# Antibody side chains against a KTSC domain-containing protein

How does an antibody grip a surface where oily side chains lie among charged ones? The site on this target, a KTSC domain-containing protein, is built largely of β-strands and includes the hydrophobic end of the sequence shown. Covering its leucines, isoleucines and valines releases water favorably, but the neighboring lysines, arginines and exposed backbone groups must either stay solvated or find polar partners.

Target sequence: MQTLEINSRNISHVLYQHLLLTVVLRTGERFIYKLIEASTFKDFIDSADRDKFYRSHIEANKKFKRIQLFV

Starting antibody Fv: VH: EVQLVQSGAEVKKPGSSVKVSCKASGGTFSEALISWVRQAPGQGLEWMGVIFVIDGDTDYAQKFQGRVTITADESTSTAYMELSSLRSEDTAVYYCARLPSDFDPRPYTYWGQGTLVTVSS VL: NFMLTQPHSVSESPGKTVTISCTRSSGNIRYYPVQWYQQRPGSAPTTVIYRGNQRASGVPDRFSGSIDSSSNSASLTISGLKTEDEADYYCQSAGDSPVYLVFGGGTKLTVL

Predicted complex (target, then binder):
Amino acid sequence: MQTLEINSRNISHVLYQHLLLTVVLRTGERFIYKLIEASTFKDFIDSADRDKFYRSHIEANKKFKRIQLFV
Amino acid sequence: EVQLVQSGAEVKKPGSSVKVSCKASGGTFSEALISWVRQAPGQGLEWMGVIFVIDGDTDYAQKFQGRVTITADESTSTAYMELSSLRSEDTAVYYCARLPSDFDPRPYTYWGQGTLVTVSS
Amino acid sequence: NFMLTQPHSVSESPGKTVTISCTRSSGNIRYYPVQWYQQRPGSAPTTVIYRGNQRASGVPDRFSGSIDSSSNSASLTISGLKTEDEADYYCQSAGDSPVYLVFGGGTKLTVL
């Protein structure tokens, strides 16, 4: 389990564990995406524009159910 | 509105198990996040774990890993917490809590009334 | 891993104002919203403040919350104190796991 600083324009940090991706935005908003494959996470981290990858391949992908947490 | 009603107090012997129920009403249970928190006499609140009812996925505090099992039954809108290998230190009030998400009518935590579990020889 | 530190107790007279602090030991508190719970003796906790400064439904406006990023702390302020405010108060925040919750040690408020 590890928290990764993304430090992009819109994303503060992420946590990936057991097919679960947690995304914390610079707004403080916290989202969970379930069933994110390790290959998708690797592609996200390795992408040239992580904000764009997040929007297009994770947030926009209806296969990944998003839950916003207010904890 | 959201209500969480827990099962009654229990007295248990060391080495046994206890299973506490938490019946939810007034909200959509299938998308709920149900957490369990305990409070030993005269002490603070201690997080135990959570269940995502939508898929049954769970996460537990390391202290309880291997002894706690959290489950949910959608047909009865009821979550359960089972704690095994009980010791006297497990004497506490056990609370269920509904954690807030964008699937909830209100954006803050709701608590059950608590269940006293006493472990004594 | 982190801790939330609260004073053990505070006291004040009816009609006065108290502030209860909650300091996060690591991680920027702005990314880990703080909840405040009130617990009267023999009762379950109830939410009074969520996401740092929002009042739960039915909570009097004399309860307020704030965040101070420079000290990495949250505060619960209760003005116009009433004897019914006498309770234990807990702050709570999440860790890096999405639902891994940490509670402060609690603050006993006495209204004298």
């Amino acid at each position: 389990m590890q928290t990764l600083e993304i430090n992009s324009r819109n994303i503060s940090h992420v946590l990936y564990q057991h097919l679960l991706l947690t995304v914390v935005l610079r707004t403080g908003e916290r989202f969970i995406y379930k069933l994110i494959e390790a290959s998708t996470f690797k592609d996200f981290i390795d992408s040239a524009d992580r904000d764009k990858f997040y929007r297009s391949h994770i947030e926009a992908n209806k296969k990944f159910k998003r839950i916003q947490l207010f904890v | 509105e959201v209500q969480l009603v827990q099962s009654g107090a229990e007295v248990k012997k060391p080495g046994s198990s206890v299973k506490v129920s938490c019946k939810a009403s007034g909200g959509t249970f299938s998308e709920a996040l149900i957490s369990w928190v305990r409070q030993a006499p005269g002490q603070g609140l201690e997080w135990m774990g959570v269940i995502f009812v939508i898929d049954g996925d769970t996460d537990y505090a390391q202290k309880f890993q291997g002894r706690v099992t959290i489950t949910a039954d959608e047909s009865t809108s009821t979550a359960y917490m089972e704690l095994s290998s009980l010791r006297s230190e497990d004497t506490a009030v056990y609370y269920c809590a509904r954690l807030p998400s964008d699937f909830d009518p209100r954006p803050y935590t709701y608590w059950g009334q608590g269940t006293l579990v006493t472990v004594s020889s | 891993n982190f801790m939330l530190t609260q004073p053990h107790s505070v006291s004040e007279s009816p009609g006065k104002t108290v502030t209860i602090s909650c300091t996060r030991s690591s991680g920027n508190i702005r990314y880990y919203p703080v909840q405040w719970y009130q617990q009267r003796p023999g009762s379950a906790p109830t939410t009074v403040i969520y996401r740092g400064n929002q009042r739960a439904s039915g909570v009097p406006d004399r309860f307020s919350g704030s965040i101070d990023s420079s000290s990495n702390s949250a505060s619960l302020t209760i003005s116009g104190l009433k004897t019914e405010d006498e309770a234990d108060y807990y702050c709570q925040s999440a860790g890096d796991s999405p639902v891994y919750l940490v509670f402060g040690g609690g603050t006993k408020l006495t209204v004298l």

All structures and binding changes here come from computation, not laboratory measurement. HC and LC mark the antibody's heavy and light chains, numbered sequentially rather than by an antibody convention. Each variant is made from, and compared with, the best design so far, called the baseline.

## 1. HC S101T

HC S101, in CDR-H3, only grazes the target stretch from I67 to F70. Threonine is predicted to be helpful, and this variant becomes the baseline.

HC T101 rests against target I67, probably because its extra methyl group fills a small gap. Nearby, HC L33 also reaches target I67, HC D102 forms a salt bridge with target R66, and LC L101 meets target V71, while HC F103 leaves target K65.

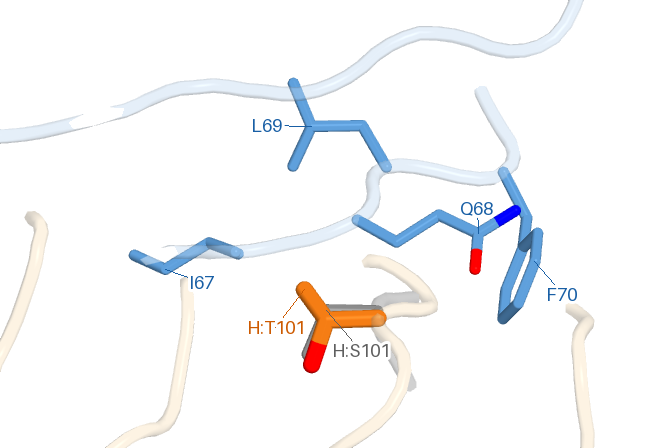
HC S101T is shown with the old side chain in gray, the new one in orange, and target I67, Q68, L69 and F70 in blue. These views use one predicted model apiece and draw its polar contacts as dashes; the description keeps to bonds found in a majority of the models.

## 2. HC P100M

HC P100 in CDR-H3 lies against target F70 and V71 and shares a backbone hydrogen bond with F70. The methionine variant scores far below the baseline.

No reliable binding pose emerges, so new contacts cannot be assigned. Proline restricts backbone rotation, and losing it may disturb the shape that pairs this loop with the target.

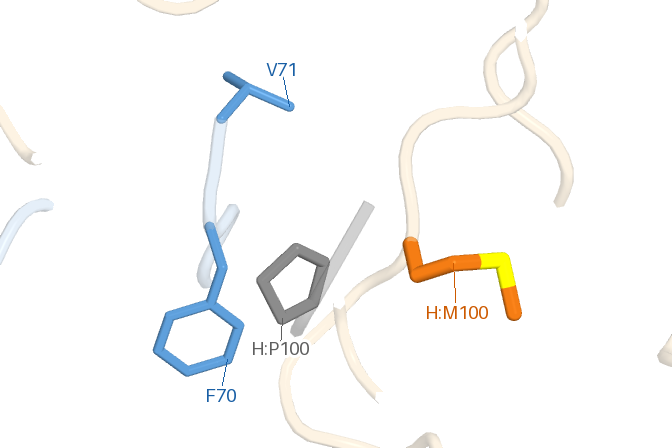
HC P100M appears beside target F70 and V71.

## 3. HC L33A

HC L33 in CDR-H1 touches target I67. Shortening it to alanine is predicted to be very harmful, and leucine stays.

The modelled complex is too uncertain to interpret. Plausibly, alanine leaves a hollow in the nonpolar surface that receives target I67.

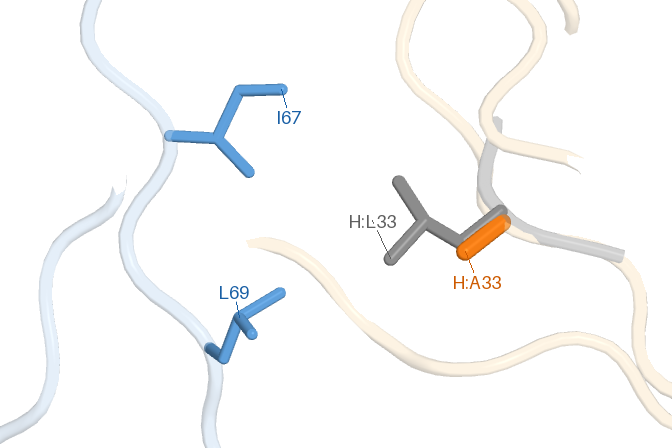
HC L33A is laid onto the baseline's pose, with target I67 and L69.

## 4. HC T101R

HC T101 sits against target I67. With arginine here, the antibody is predicted to bind much more weakly, so threonine is kept.

This variant cannot be placed on the target with confidence. Taken together, serine, threonine and arginine suggest a tight space with room for an added methyl group but not for a long, charged side chain.

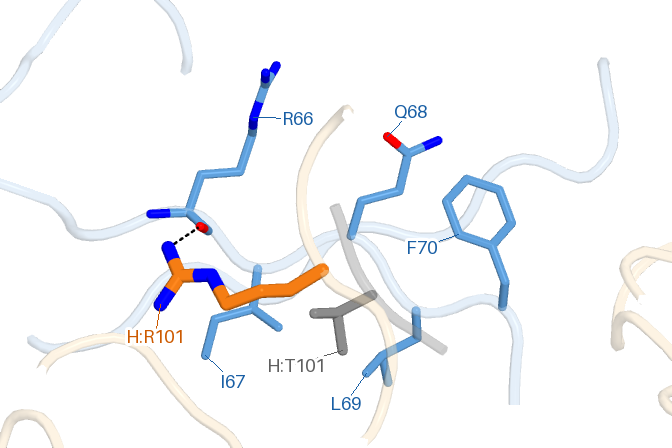
HC T101R is shown along target R66, I67, Q68, L69 and F70.

## 5. HC P107V

Farther along CDR-H3, HC P107 leans on target F70. Valine is predicted to be deleterious and is not adopted.

HC V107 makes only glancing contact with target F70, and HC L33 loses its hold on target I67. Valine is similar to proline in size and is also nonpolar, so the loss probably reflects proline's ring shape or backbone restraint.

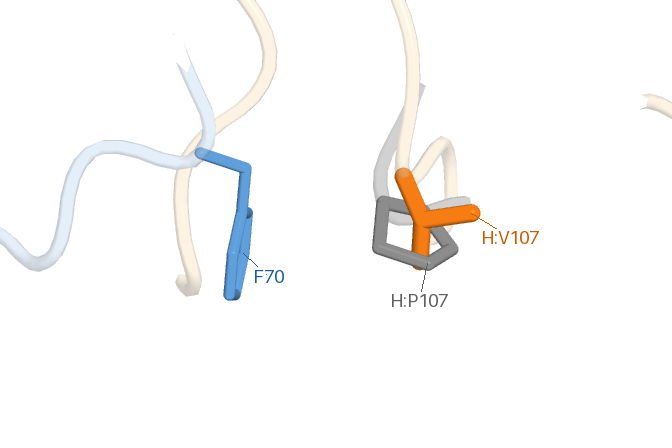
HC P107V is drawn next to target F70.

## 6. HC P100L

This mutation puts leucine in place of the proline that contacts target F70 and V71 and hydrogen-bonds to the F70 backbone. It is predicted to be strongly harmful, and the baseline stands.

There is no dependable pose to inspect. Leucine and methionine both supply hydrophobic surface, yet neither substitutes, which points to a need for proline's compact, constrained geometry.

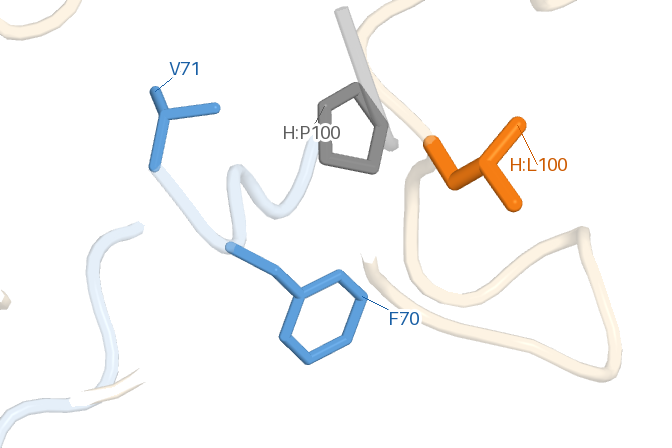
HC P100L is shown with target F70 and V71.

## 7. LC S97G

LC S97 in CDR-L3 just brushes target L15. The glycine variant scores above the baseline and replaces it.

LC G97 itself only skims target L15 and R30, but its neighbors change. LC P98 meets target Q17 and LC V99 meets target L69, while LC A94 loses its packing against target V71 and LC G95 its hydrogen bond to target R30. Glycine permits backbone angles that other residues resist, so it may let the loop settle into a better fit.

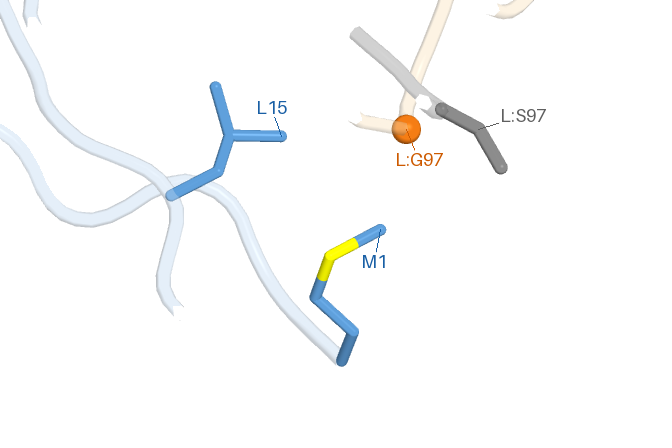
LC S97G appears near target M1 and L15.

## 8. HC P107Y

Tyrosine now takes the place of HC P107, the proline resting on target F70. Weaker binding is predicted, so proline remains.

HC Y107 still contacts target F70, but LC Q35 parts from target V71 and LC V99 from target L69. A mutation can thus preserve its local contact while disturbing others. As with valine, a likely explanation is that proline helps set the shape of the surrounding interface.

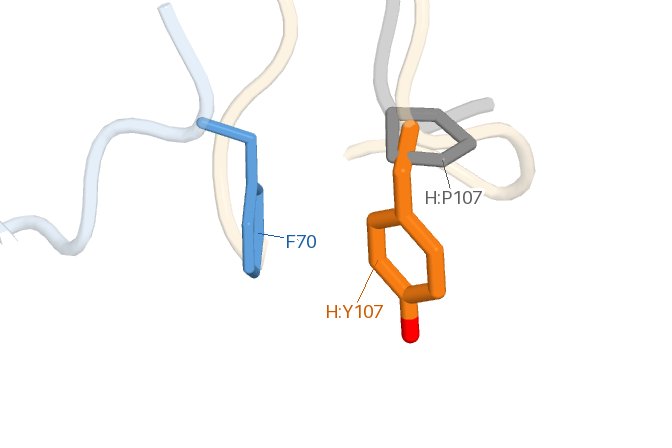
HC P107Y is shown beside target F70.

## 9. HC D55G

HC D55 in CDR-H2 lies against target K34 and forms a salt bridge with it. Glycine is predicted to be harmful, and aspartate is retained.

HC G55 hardly reaches the lysine, and HC F52 loses contact with it too. The HC I54 backbone gains a hydrogen bond to target K34, and HC D102 gains contact with target F70, but these apparently do not repay the lost charge pairing.

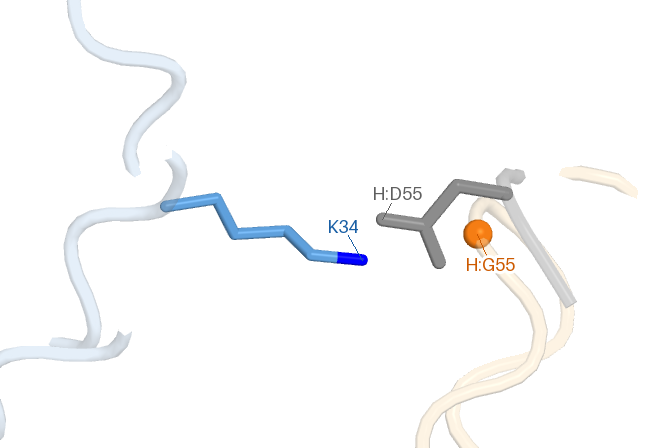
HC D55G is drawn with target K34.

## 10. LC A94L

LC A94 in CDR-L3 makes only marginal contact with target R30 and V71. The leucine variant is predicted to bind more tightly and becomes the baseline.

LC L94 packs against both residues, probably filling space that alanine leaves open. Even arginine can be a packing partner, because its charged tip sits on a hydrocarbon stalk. LC Y31 also gains contacts with target H13 and V24 and a backbone hydrogen bond to target R30, while HC L99 and LC L101 give up target V71.

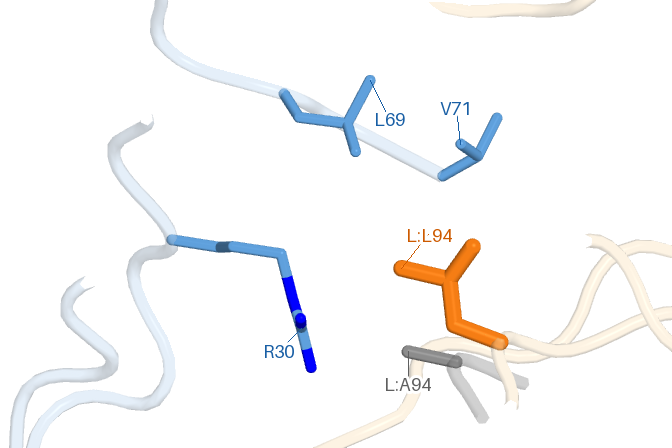
LC A94L is shown among target R30, L69 and V71.

## 11. LC P33N

LC P33 in CDR-L1 touches target V71. Asparagine is predicted to be neutral, and the baseline keeps proline.

LC N33 trades that packing for a hydrogen bond to the backbone of target F70. The two interactions may be of similar worth, and this loop seems less dependent on its proline than CDR-H3 does.

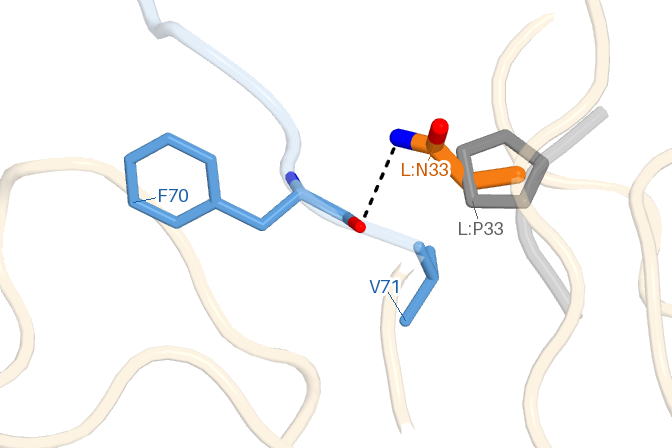
LC P33N appears with target F70 and V71.

## 12. LC V99D

LC V99 in CDR-L3 nestles against target L69. Aspartate here scores far below the baseline and is set aside.

The prediction yields no trustworthy arrangement of the complex. Pressing a carboxylate against leucine would strip away its water without offering a polar partner, a likely source of the penalty.

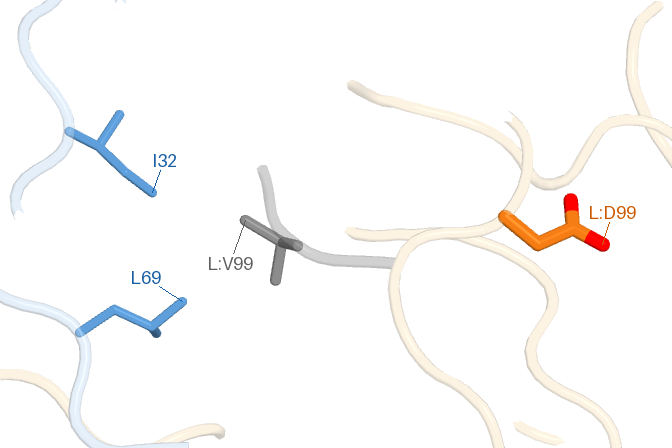
LC V99D is superimposed on the baseline's pose, with target I32 and L69.

## 13. LC Y31F

LC Y31 in CDR-L1 covers target S12, H13, V24 and R26, and its backbone hydrogen-bonds to target R30. Removing the hydroxyl is predicted to be harmless but brings no clear gain, so tyrosine stays.

LC F31 covers the same patch, although the backbone hydrogen bond is absent. The aromatic ring appears to do most of the work.

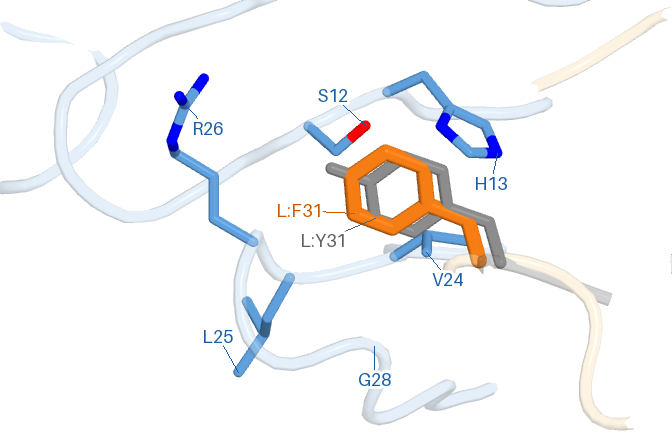
LC Y31F is shown with target S12, H13, V24, L25, R26 and G28.

## 14. LC Y31G

Glycine removes the LC Y31 side chain that lies over target S12, H13, V24 and R26. This variant is predicted to bind more weakly and is not carried forward.

LC G31 has only faint contact with target H13, V24 and R30. A new hydrogen bond from the LC G97 backbone to target R30 seems insufficient to compensate. Read alongside phenylalanine, this suggests that the ring's broad surface is what matters.

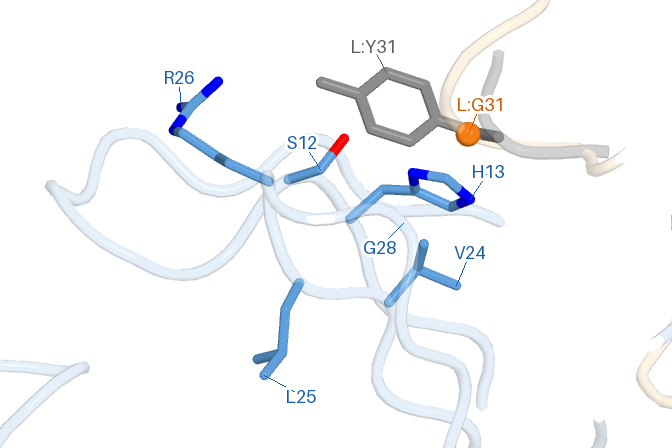
LC Y31G is drawn near target S12, H13, V24, L25, R26 and G28.

## 15. LC R51N

LC R51 in CDR-L2 lies against target F70. The asparagine variant scores about level with the baseline, which keeps arginine.

LC N51 has no consistent contact with the target, while HC L99 regains target V71. Either the arginine contributes little or the regained packing offsets its loss.

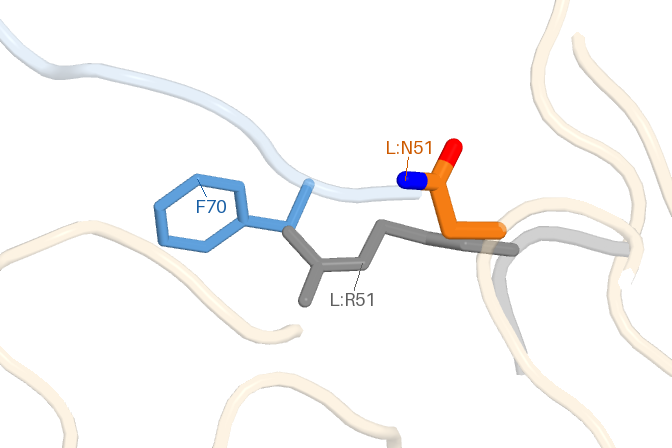
LC R51N is shown with target F70.

## What the predictions favor

The best design carries HC S101T + LC S97G + LC A94L. It scores far above the start, and its interface is modelled with confidence.

Final sequence: VH: EVQLVQSGAEVKKPGSSVKVSCKASGGTFSEALISWVRQAPGQGLEWMGVIFVIDGDTDYAQKFQGRVTITADESTSTAYMELSSLRSEDTAVYYCARLPTDFDPRPYTYWGQGTLVTVSS VL: NFMLTQPHSVSESPGKTVTISCTRSSGNIRYYPVQWYQQRPGSAPTTVIYRGNQRASGVPDRFSGSIDSSSNSASLTISGLKTEDEADYYCQSLGDGPVYLVFGGGTKLTVL

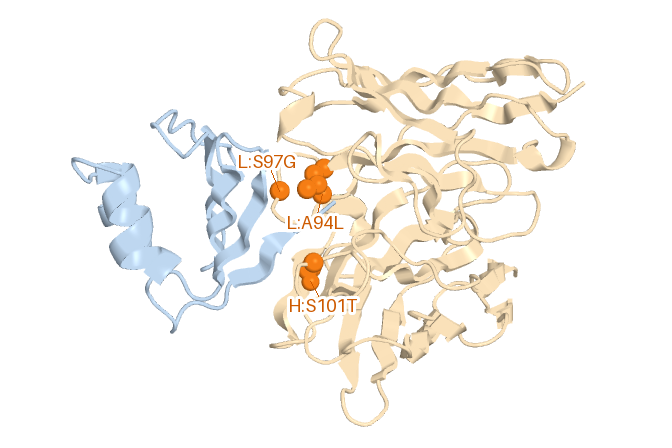
The whole final complex shows the target in pale blue, the antibody in pale orange, and the side chains that differ from the start as orange spheres.

The predictions favor a binder that follows the target from I67 to V71, pairing with its backbone and enclosing its hydrophobic side chains. HC P100 and HC D102 supply the backbone pairing, and proline is preferred at both HC 100 and HC 107. Target I67 is best served by a compact threonine at HC 101, with HC F52 and HC F103 alongside. Leucine is favored over alanine at HC 33, although its direct contact does not persist in the final model.

On the light chain, the predictions favor leucine at LC 94 against target R30 and V71, nonpolar valine at LC 99 against target L69, glycine at LC 97, and an aromatic ring at LC 31 over target H13 and V24. LC 33 and LC 51 each tolerate asparagine.

Negative charge is favored where the target offers a partner: HC D55 and HC D57 pair with target K34, and HC D102 with target R66. The changes to avoid are placing charge against target I67 or L69, replacing the CDR-H3 prolines at HC 100 and HC 107, and cutting back HC L33, HC D55 or LC Y31.